Mutational analysis of a nanobody against a bacterial YchJ-like protein

The site on this bacterial YchJ-like middle NTF2-like domain-containing protein posed a mixed chemical problem: aromatic and aliphatic side chains lay among charged ones, so a binder had to cover nonpolar surface without stranding polar groups. All structures and effects on binding described here came from computational prediction, not laboratory measurement.

Target sequence: MRSRYSAYALNKANYIIDTTHKESPHYLKNKSEWKKEILVFCKSTQFQNLEIIDESVPSKTATVTFIASLLQNGHDITFTEKSTFKKLGEKWLYVSGTKKDGIHFDL

Starting nanobody sequence: QVQLVESGGGLVQAGDSLTLSCAASGRTSILQYMGWFRQHPGKEREFVASIRLIAGATYYADSVKGRFTISRDDVKNMVYLQMNSLKPEDTAVYYCAAAVLLNPILKESDAKYWGQGTQVTVSS

Predicted structure:
């Protein structure tokens, strides 16, 4: 999770694409349009902080719960997410997440 | 802030067509996704359709595939839901939704902004 957060903050769209599982609803075959979406989001967003509040790493599936503190054009869009990752070979790939707006320590 | 206003709801007969519109205003340049949900009486809101505003990819609930089409007008910040071959089961309040994160809108928690809703009633 921390590497993907840093990739967003550093406009590293290819890293986000390369670490997204093909079965993810985020996944697009049209890489050039997907990269464009990511870069628009990165340019409009100030990445202020990341707080990991829970992790579970069973054998081939992991969950990470985090709080991302973000601003878009001066507006607070902070959210909490429980993300699921799946292992493919030696890599952990992002699959999906459940989100709530704001700070939520209970999920 | 983003405001969403739906229009185009009404009473129609089974088999008819209807087009819903959603106008987005405010900080629309940060929007990544827009979509439609519906709420049947006494039930939770359910996903209908959504669109990636930049890439144009679309998503549909199984119950509406082949009958409903979501489209956009980038210049006007408008999203449309063309509803064909309407059934009494399509009777619901339809809500426009929008999101600013990179999650496709596929469930209620994916959306950040909501419209006030427009009633669609399909009589048999």
């Amino acid at each position: 999770m921390r590497s993907r957060y840093s990739a967003y903050a550093l406009n590293k769209a290819n890293y986000i694409i390369d670490t997204t599982h093909k079965e993810s609803p985020h996944y697009l075959k049209n890489k050039s349009e997907w990269k464009k979406e990511i870069l628009v989001f990165c340019k409009s967003t100030q990445f202020q902080n990341l707080e990991i509040i829970d992790e579970s790493v069973p054998s081939k599936t992991a969950t990470v719960t985090f709080i991302a503190s973000l601003l878009q054009n001066g507006h607070d869009i902070t959210f909490t997410e429980k993300s699921t990752f799946k292992k493919l070979g030696e890599k952990w790939l992002y699959v999906s997440g459940t989100k709530k707006d704001g700070i939520h320590f209970d999920l | 802030q983003v405001q969403l206003v739906e229009s185009g709801g009404g009473l129609v007969q089974a088999g008819d067509s209807l087009t819903l519109s959603c106008a987005a205003s405010g900080r629309t340049s940060i929007l990544q996704y827009m979509g439609w949900f519906r709420q049947h009486p006494g039930k939770e809101r359910e996903f209908v359709a959504s669109i990636r505003l930049i890439a144009g990819a679309t998503y549909y609930a199984d119950s509406v595939k082949g009958r409903f089409t979501i489209s956009r007008d980038d210049v006007k910040n408008m999203v449309y839901l063309q509803m064909n071959s309407l059934k009494p089961e399509d009777t619901a309040v339809y809500y426009c939704a929008a999101a600013v994160l990179l999650n496709p809108i596929l469930k209620e928690s994916d959306a950040k902004y909501w419209g006030q809703g427009t009633q669609v009633t399909v009589s048999s």

Numbering is sequential along each chain and follows no antibody scheme. Residues belong to the nanobody unless assigned to the target. Each variant was built on and compared with the current lead, initially the starting nanobody.

Ala55Tyr/Pro104Tyr altered a CDR2 alanine whose backbone hydrogen-bonded to target Glu37 and a CDR3 proline resting against target Pro25 and His26. For predicted binding, the pair was very harmful. No reliable pose emerged; the tyrosines may have been too bulky.

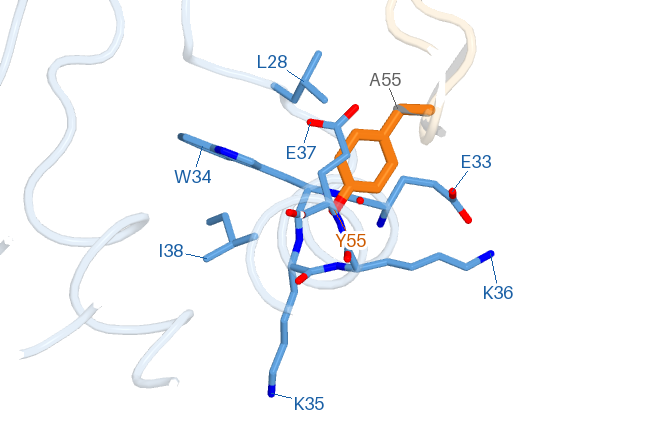
Ala55Tyr overlaid on the earlier pose near target Glu33 and Glu37, with the old side chain gray, the new orange and target residues blue. Throughout, dashed lines are the polar contacts of just the one model drawn; the text counts only contacts that most of the models share.

Ala55Ser/Val100Thr added hydroxyls at the same alanine and at a CDR3 valine touching target Gln72 and Ile77. Following these mutations, the nanobody was predicted to bind more weakly. Its placement was uncertain, although burying unpaired hydroxyls was a plausible cost.

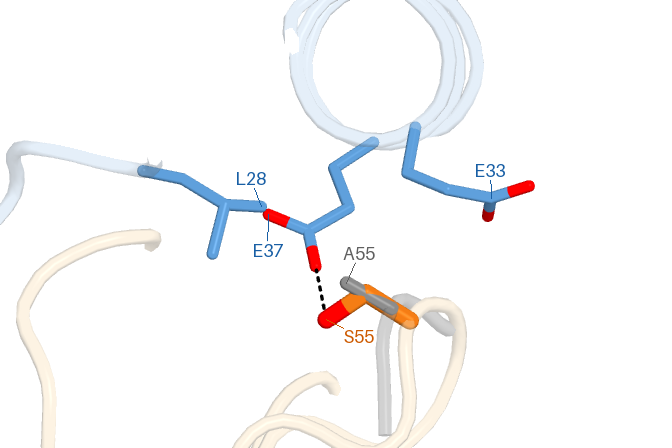
Ala55Ser near target Leu28, Glu33 and Glu37.

Ile54Asn/Pro104Asn replaced that proline and a CDR2 isoleucine lying against the target helix at Lys36, Glu37 and Val40. Under this variant, the modelled interaction was strongly disfavoured. The complex could not be placed with confidence, possibly because two nonpolar contacts had been removed.

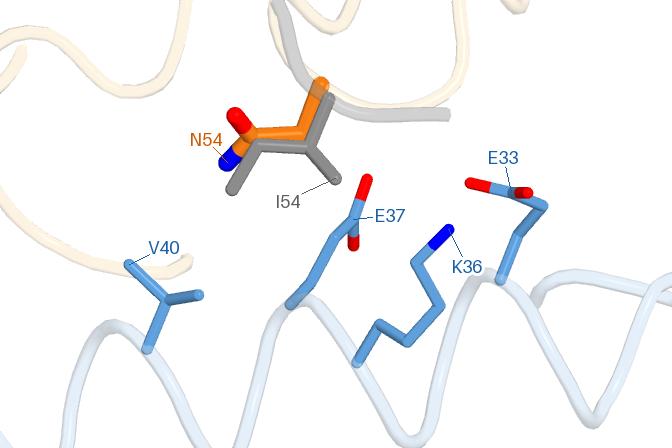
Ile54Asn beside target Lys36, Glu37 and Val40.

Leu101Trp/Lys107Gln changed two CDR3 residues: the leucine contacted target Phe41, Phe79 and Lys99, while the lysine grazed target Gly97. For predicted binding, the pair was beneficial, and it became the current lead. Trp101 lay against target Phe79, Lys99 and Asp101 and hydrogen-bonded to the target Ile77 backbone. Gln107 stayed peripheral, so the indole, with its broad face and NH donor, was the likelier contributor, though it was not tested alone.

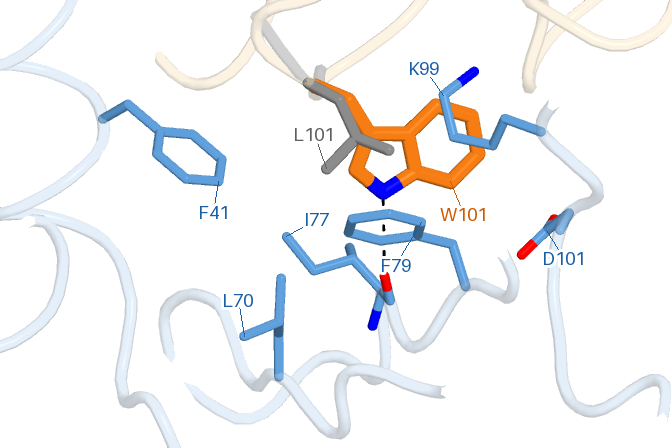
Leu101Trp among target Ile77, Phe79, Lys99 and Asp101.

Val100Leu/Trp101Glu enlarged the valine beside target Ile77 and exchanged the indole on target Phe79 for a carboxylate. Afterwards, the nanobody was expected to bind far more weakly. No dependable pose was obtained. Glutamate probably suited neither the nonpolar patch nor the nearby charge of target Asp101.

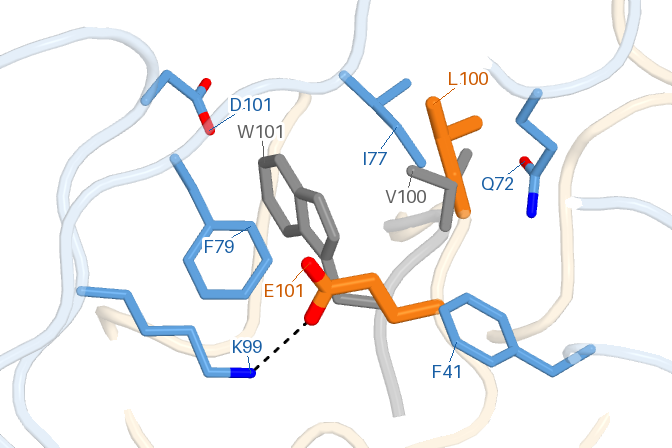
Val100Leu/Trp101Glu near target Ile77, Phe79 and Asp101.

Thr28Ser/Ser109Gly/Asp110Asn changed a CDR1 threonine without a stable contact and two CDR3 partners of target Lys99: Ser109 bonded to its backbone, and Asp110 formed a salt bridge. The computed interaction was favoured, and this variant became the current lead. Gly109 and Asn110 only brushed the target, while Asn103 gained a hydrogen bond to target Glu81. Glycine may have let the loop settle differently, but the contacts did not clearly explain the gain.

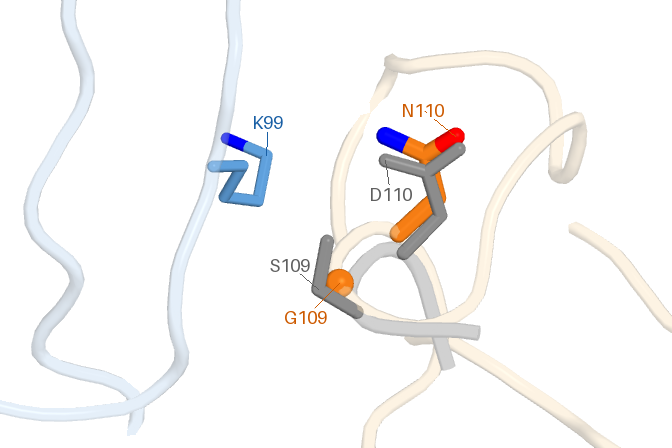
Ser109Gly/Asp110Asn beside target Lys99.

Gln32Phe/Asn110Asp replaced a CDR1 glutamine skimming target Glu37, Val40 and Phe41 and restored the charge near target Lys99. For predicted binding, the pair was essentially inconsequential, and it was not kept. Phe32 settled against target Val40 and Phe41, but Asp110 formed no salt bridge and Asn103 lost target Glu81. Gains and losses perhaps cancelled.

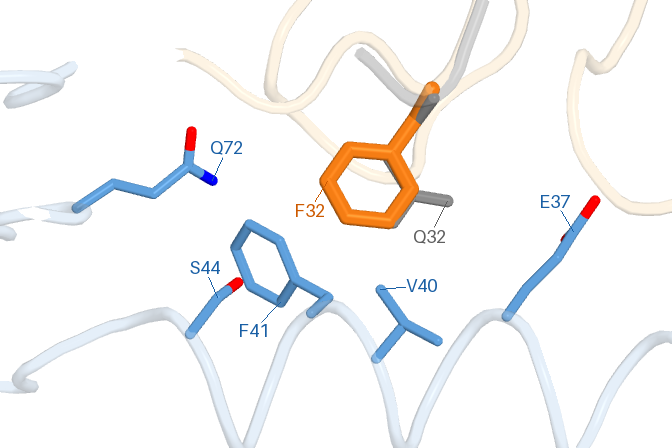
Gln32Phe near target Glu37, Val40 and Phe41.

Arg27His/Trp101Ile changed a CDR1 arginine resting on target His75 and the tryptophan bonded to target Ile77. Following these mutations, predicted binding was weaker. His27 made no lasting contact, and Ile101 touched target Phe41, Phe79 and Lys99, as leucine had. Loss of the indole hydrogen bond was a plausible cause, though not separable from the arginine's removal.

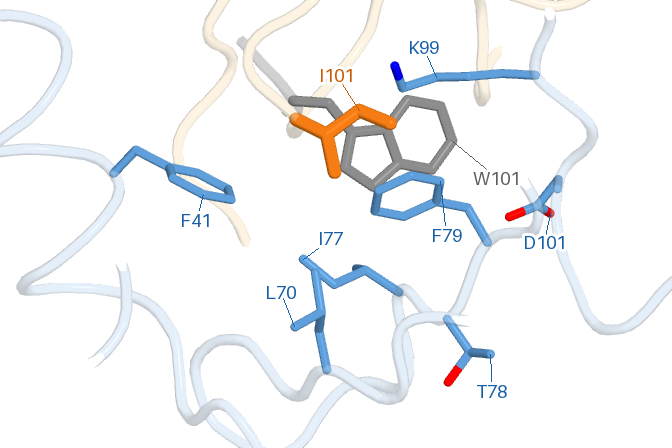
Trp101Ile among target Phe41, Ile77, Phe79 and Lys99.

Asn103Lys/Leu106Arg/Gly109Ala altered a CDR3 asparagine hydrogen-bonded to target His26, Glu81 and Lys99, a leucine on target Pro25, and the glycine near target Lys99. Under this variant, the modelled interaction was disfavoured. Lys103 formed a salt bridge with target Glu81, but Arg106 scarcely reached target Pro25. The diminished nonpolar contact, or added positive charge beside target Lys99, may have outweighed the new pairing.

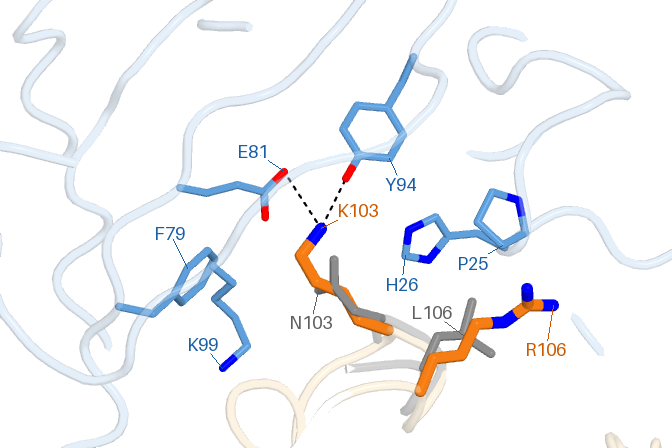
Asn103Lys/Leu106Arg near target Pro25, Glu81 and Lys99.

Ile54Phe/Asn110Trp put aromatic rings in place of the isoleucine on the target helix and the asparagine grazing target Lys99. For computed binding, this was very harmful. Phe54 kept target Glu37 and Val40 but lost target Lys36, and the Ala55 backbone bond disappeared. Trp110 remained marginal. The phenyl ring possibly displaced CDR2, although the tryptophan could also have disturbed CDR3.

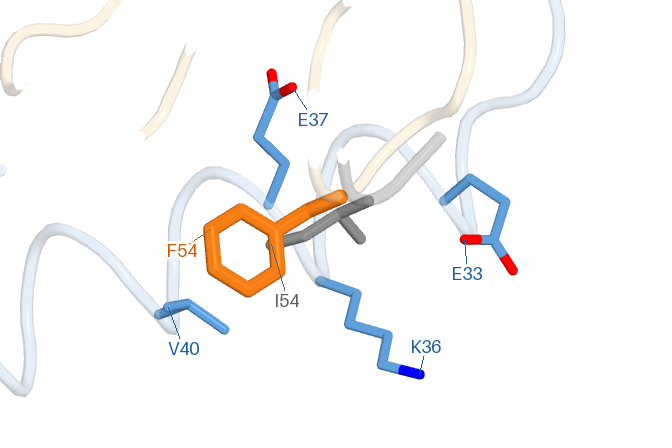
Ile54Phe beside target Lys36, Glu37 and Val40.

Trp101Leu/Gly109Ser reverted the tryptophan spanning target Ile77, Phe79, Lys99 and Asp101, together with the lightly engaged glycine. The resulting nanobody was predicted to bind much more weakly. Ser109 regained its bond to the target Lys99 backbone, but Leu101 made none to target Ile77, and Asn103 lost its bonds to target Glu81 and Lys99. This was consistent with a role for the indole, the glycine or both.

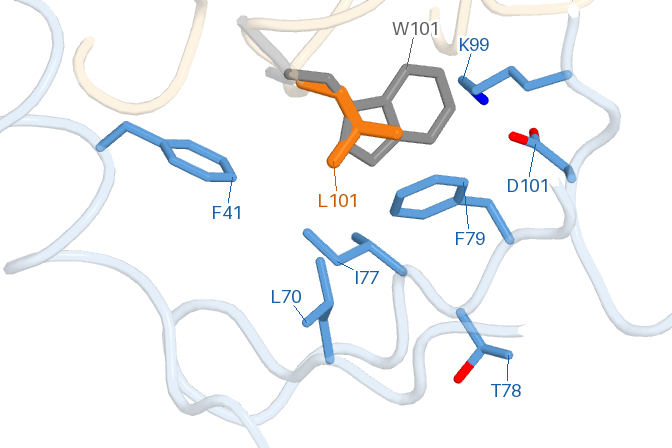
Trp101Leu among target Phe41, Ile77, Phe79 and Lys99.

Arg27Gly/Asn103Thr removed the side chain on target His75 and replaced the asparagine linking target His26, Glu81 and Lys99. The predicted interaction was favoured, making this variant the current lead. Gly27 had no persistent contact, while Thr103 lay against target His26 and Lys99 and hydrogen-bonded to the latter. With interactions lost, the contacts left the improvement unexplained.

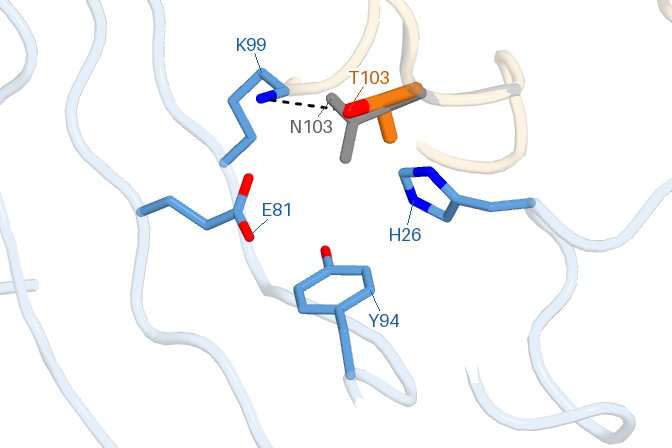
Asn103Thr near target His26, Glu81 and Lys99.

Gln32Phe/Asn110Asp was then applied to this lead, in which Gln32 hydrogen-bonded to the target Glu37 backbone and Asn110 brushed target Lys99. For modelled binding, the pair made little difference, and the lead stood. Phe32 again met target Val40 and Phe41, apparently trading a polar contact for a comparable nonpolar one.

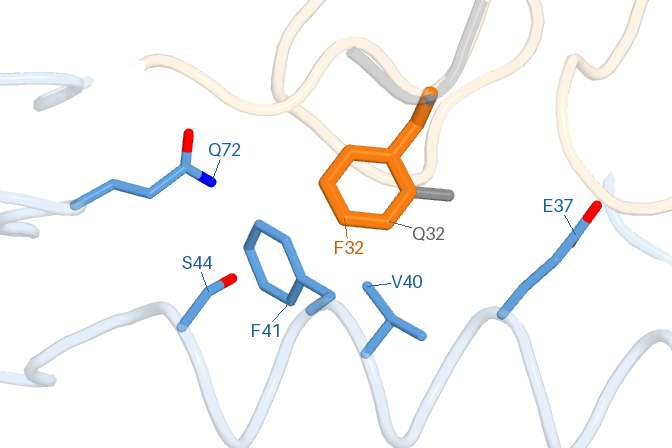
Gln32Phe beside target Glu37, Val40 and Phe41.

Gln32Phe/Thr103Asn changed the same glutamine and the threonine bonded to target Lys99. Following these mutations, the nanobody was expected to bind more weakly. Phe32 lay as before and Asn103 recovered its hydrogen bonds, but Ala55 lost its bond to target Glu37. Looser attachment to the target helix may have contributed.

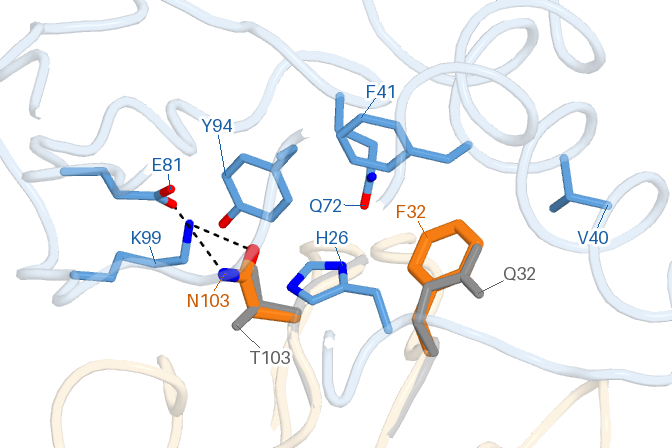
Gln32Phe/Thr103Asn with target His26, Val40, Phe41 and Glu81.

Thr103Asn/Pro104Ala/Asn110Asp altered that threonine, the proline on target Pro25 and His26, and the asparagine near target Lys99. Under this variant, the computed interaction was largely unaffected, and the lead was retained. Ala104 made only glancing contact, the Leu102 backbone switched from target His26 to target Lys99, and Asp110 formed a salt bridge with that lysine. These rearrangements may have offset the missing proline.

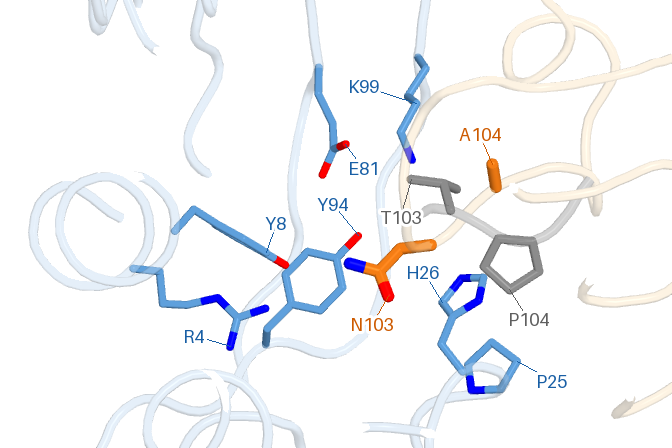
Thr103Asn/Pro104Ala near target Pro25, His26, Tyr94 and Lys99.

Gln32Phe/Pro104Ala replaced the glutamine bonded to target Glu37 and the same proline. For predicted binding, the pair was harmful. Phe32 contacted target Val40 and Phe41, and the Ala104 backbone bonded to target His26, but Ala55 and Leu102 lost their backbone hydrogen bonds. Proline's rigidity probably helped position CDR3, although neither mutation was isolated.

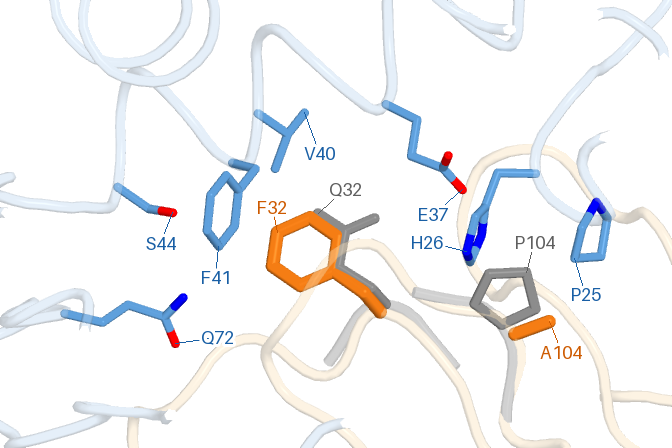
Gln32Phe/Pro104Ala with target Pro25, His26, Val40 and Phe41.

The best design overall carried Arg27Gly/Thr28Ser/Leu101Trp/Asn103Thr/Lys107Gln/Ser109Gly/Asp110Asn. It was predicted to bind far better than the starting nanobody, with moderate confidence in the modelled interface.

Final sequence: QVQLVESGGGLVQAGDSLTLSCAASGGSSILQYMGWFRQHPGKEREFVASIRLIAGATYYADSVKGRFTISRDDVKNMVYLQMNSLKPEDTAVYYCAAAVWLTPILQEGNAKYWGQGTQVTVSS

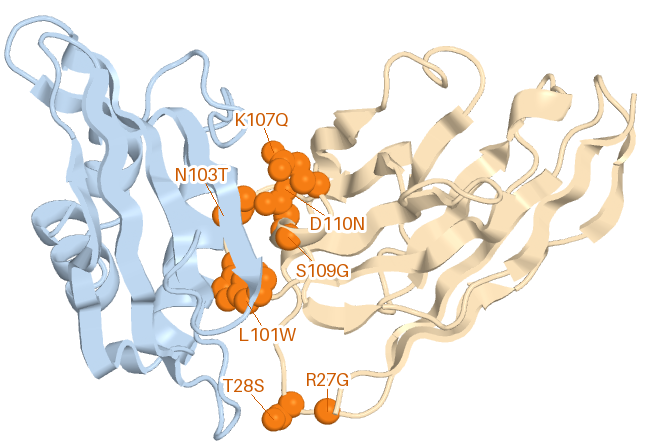
The final complex, with the target pale blue, the nanobody pale orange and side chains that differ from the start as orange spheres.

The predictions favoured an interface centred on CDR3. Tryptophan at 101 covered target Phe79 and bonded to the target Ile77 backbone, flanked by Val100 and by Leu102, which was never varied and contacted target Tyr8, Glu37, Ile38 and Phe41. Compact, neutral Thr103 sat beside target Lys99, nonpolar Pro104 and Leu106 covered target Pro25, and glycine was retained at 109. In CDR2, aliphatic Ile54 and small Ala55 fitted the target helix, while the unvaried Arg52 paired with target Glu37.

Predicted binding fell in variants with acidic or aliphatic residues replacing Trp101, polar or aromatic residues at 54, larger residues at 55, or positive charges at 103 and 106. Phenylalanine at 32 added contact without evident benefit. Because mutations were made in groups, these preferences remained inferences, but together they favoured closely fitted nonpolar side chains and preserved backbone hydrogen bonds over additional salt bridges.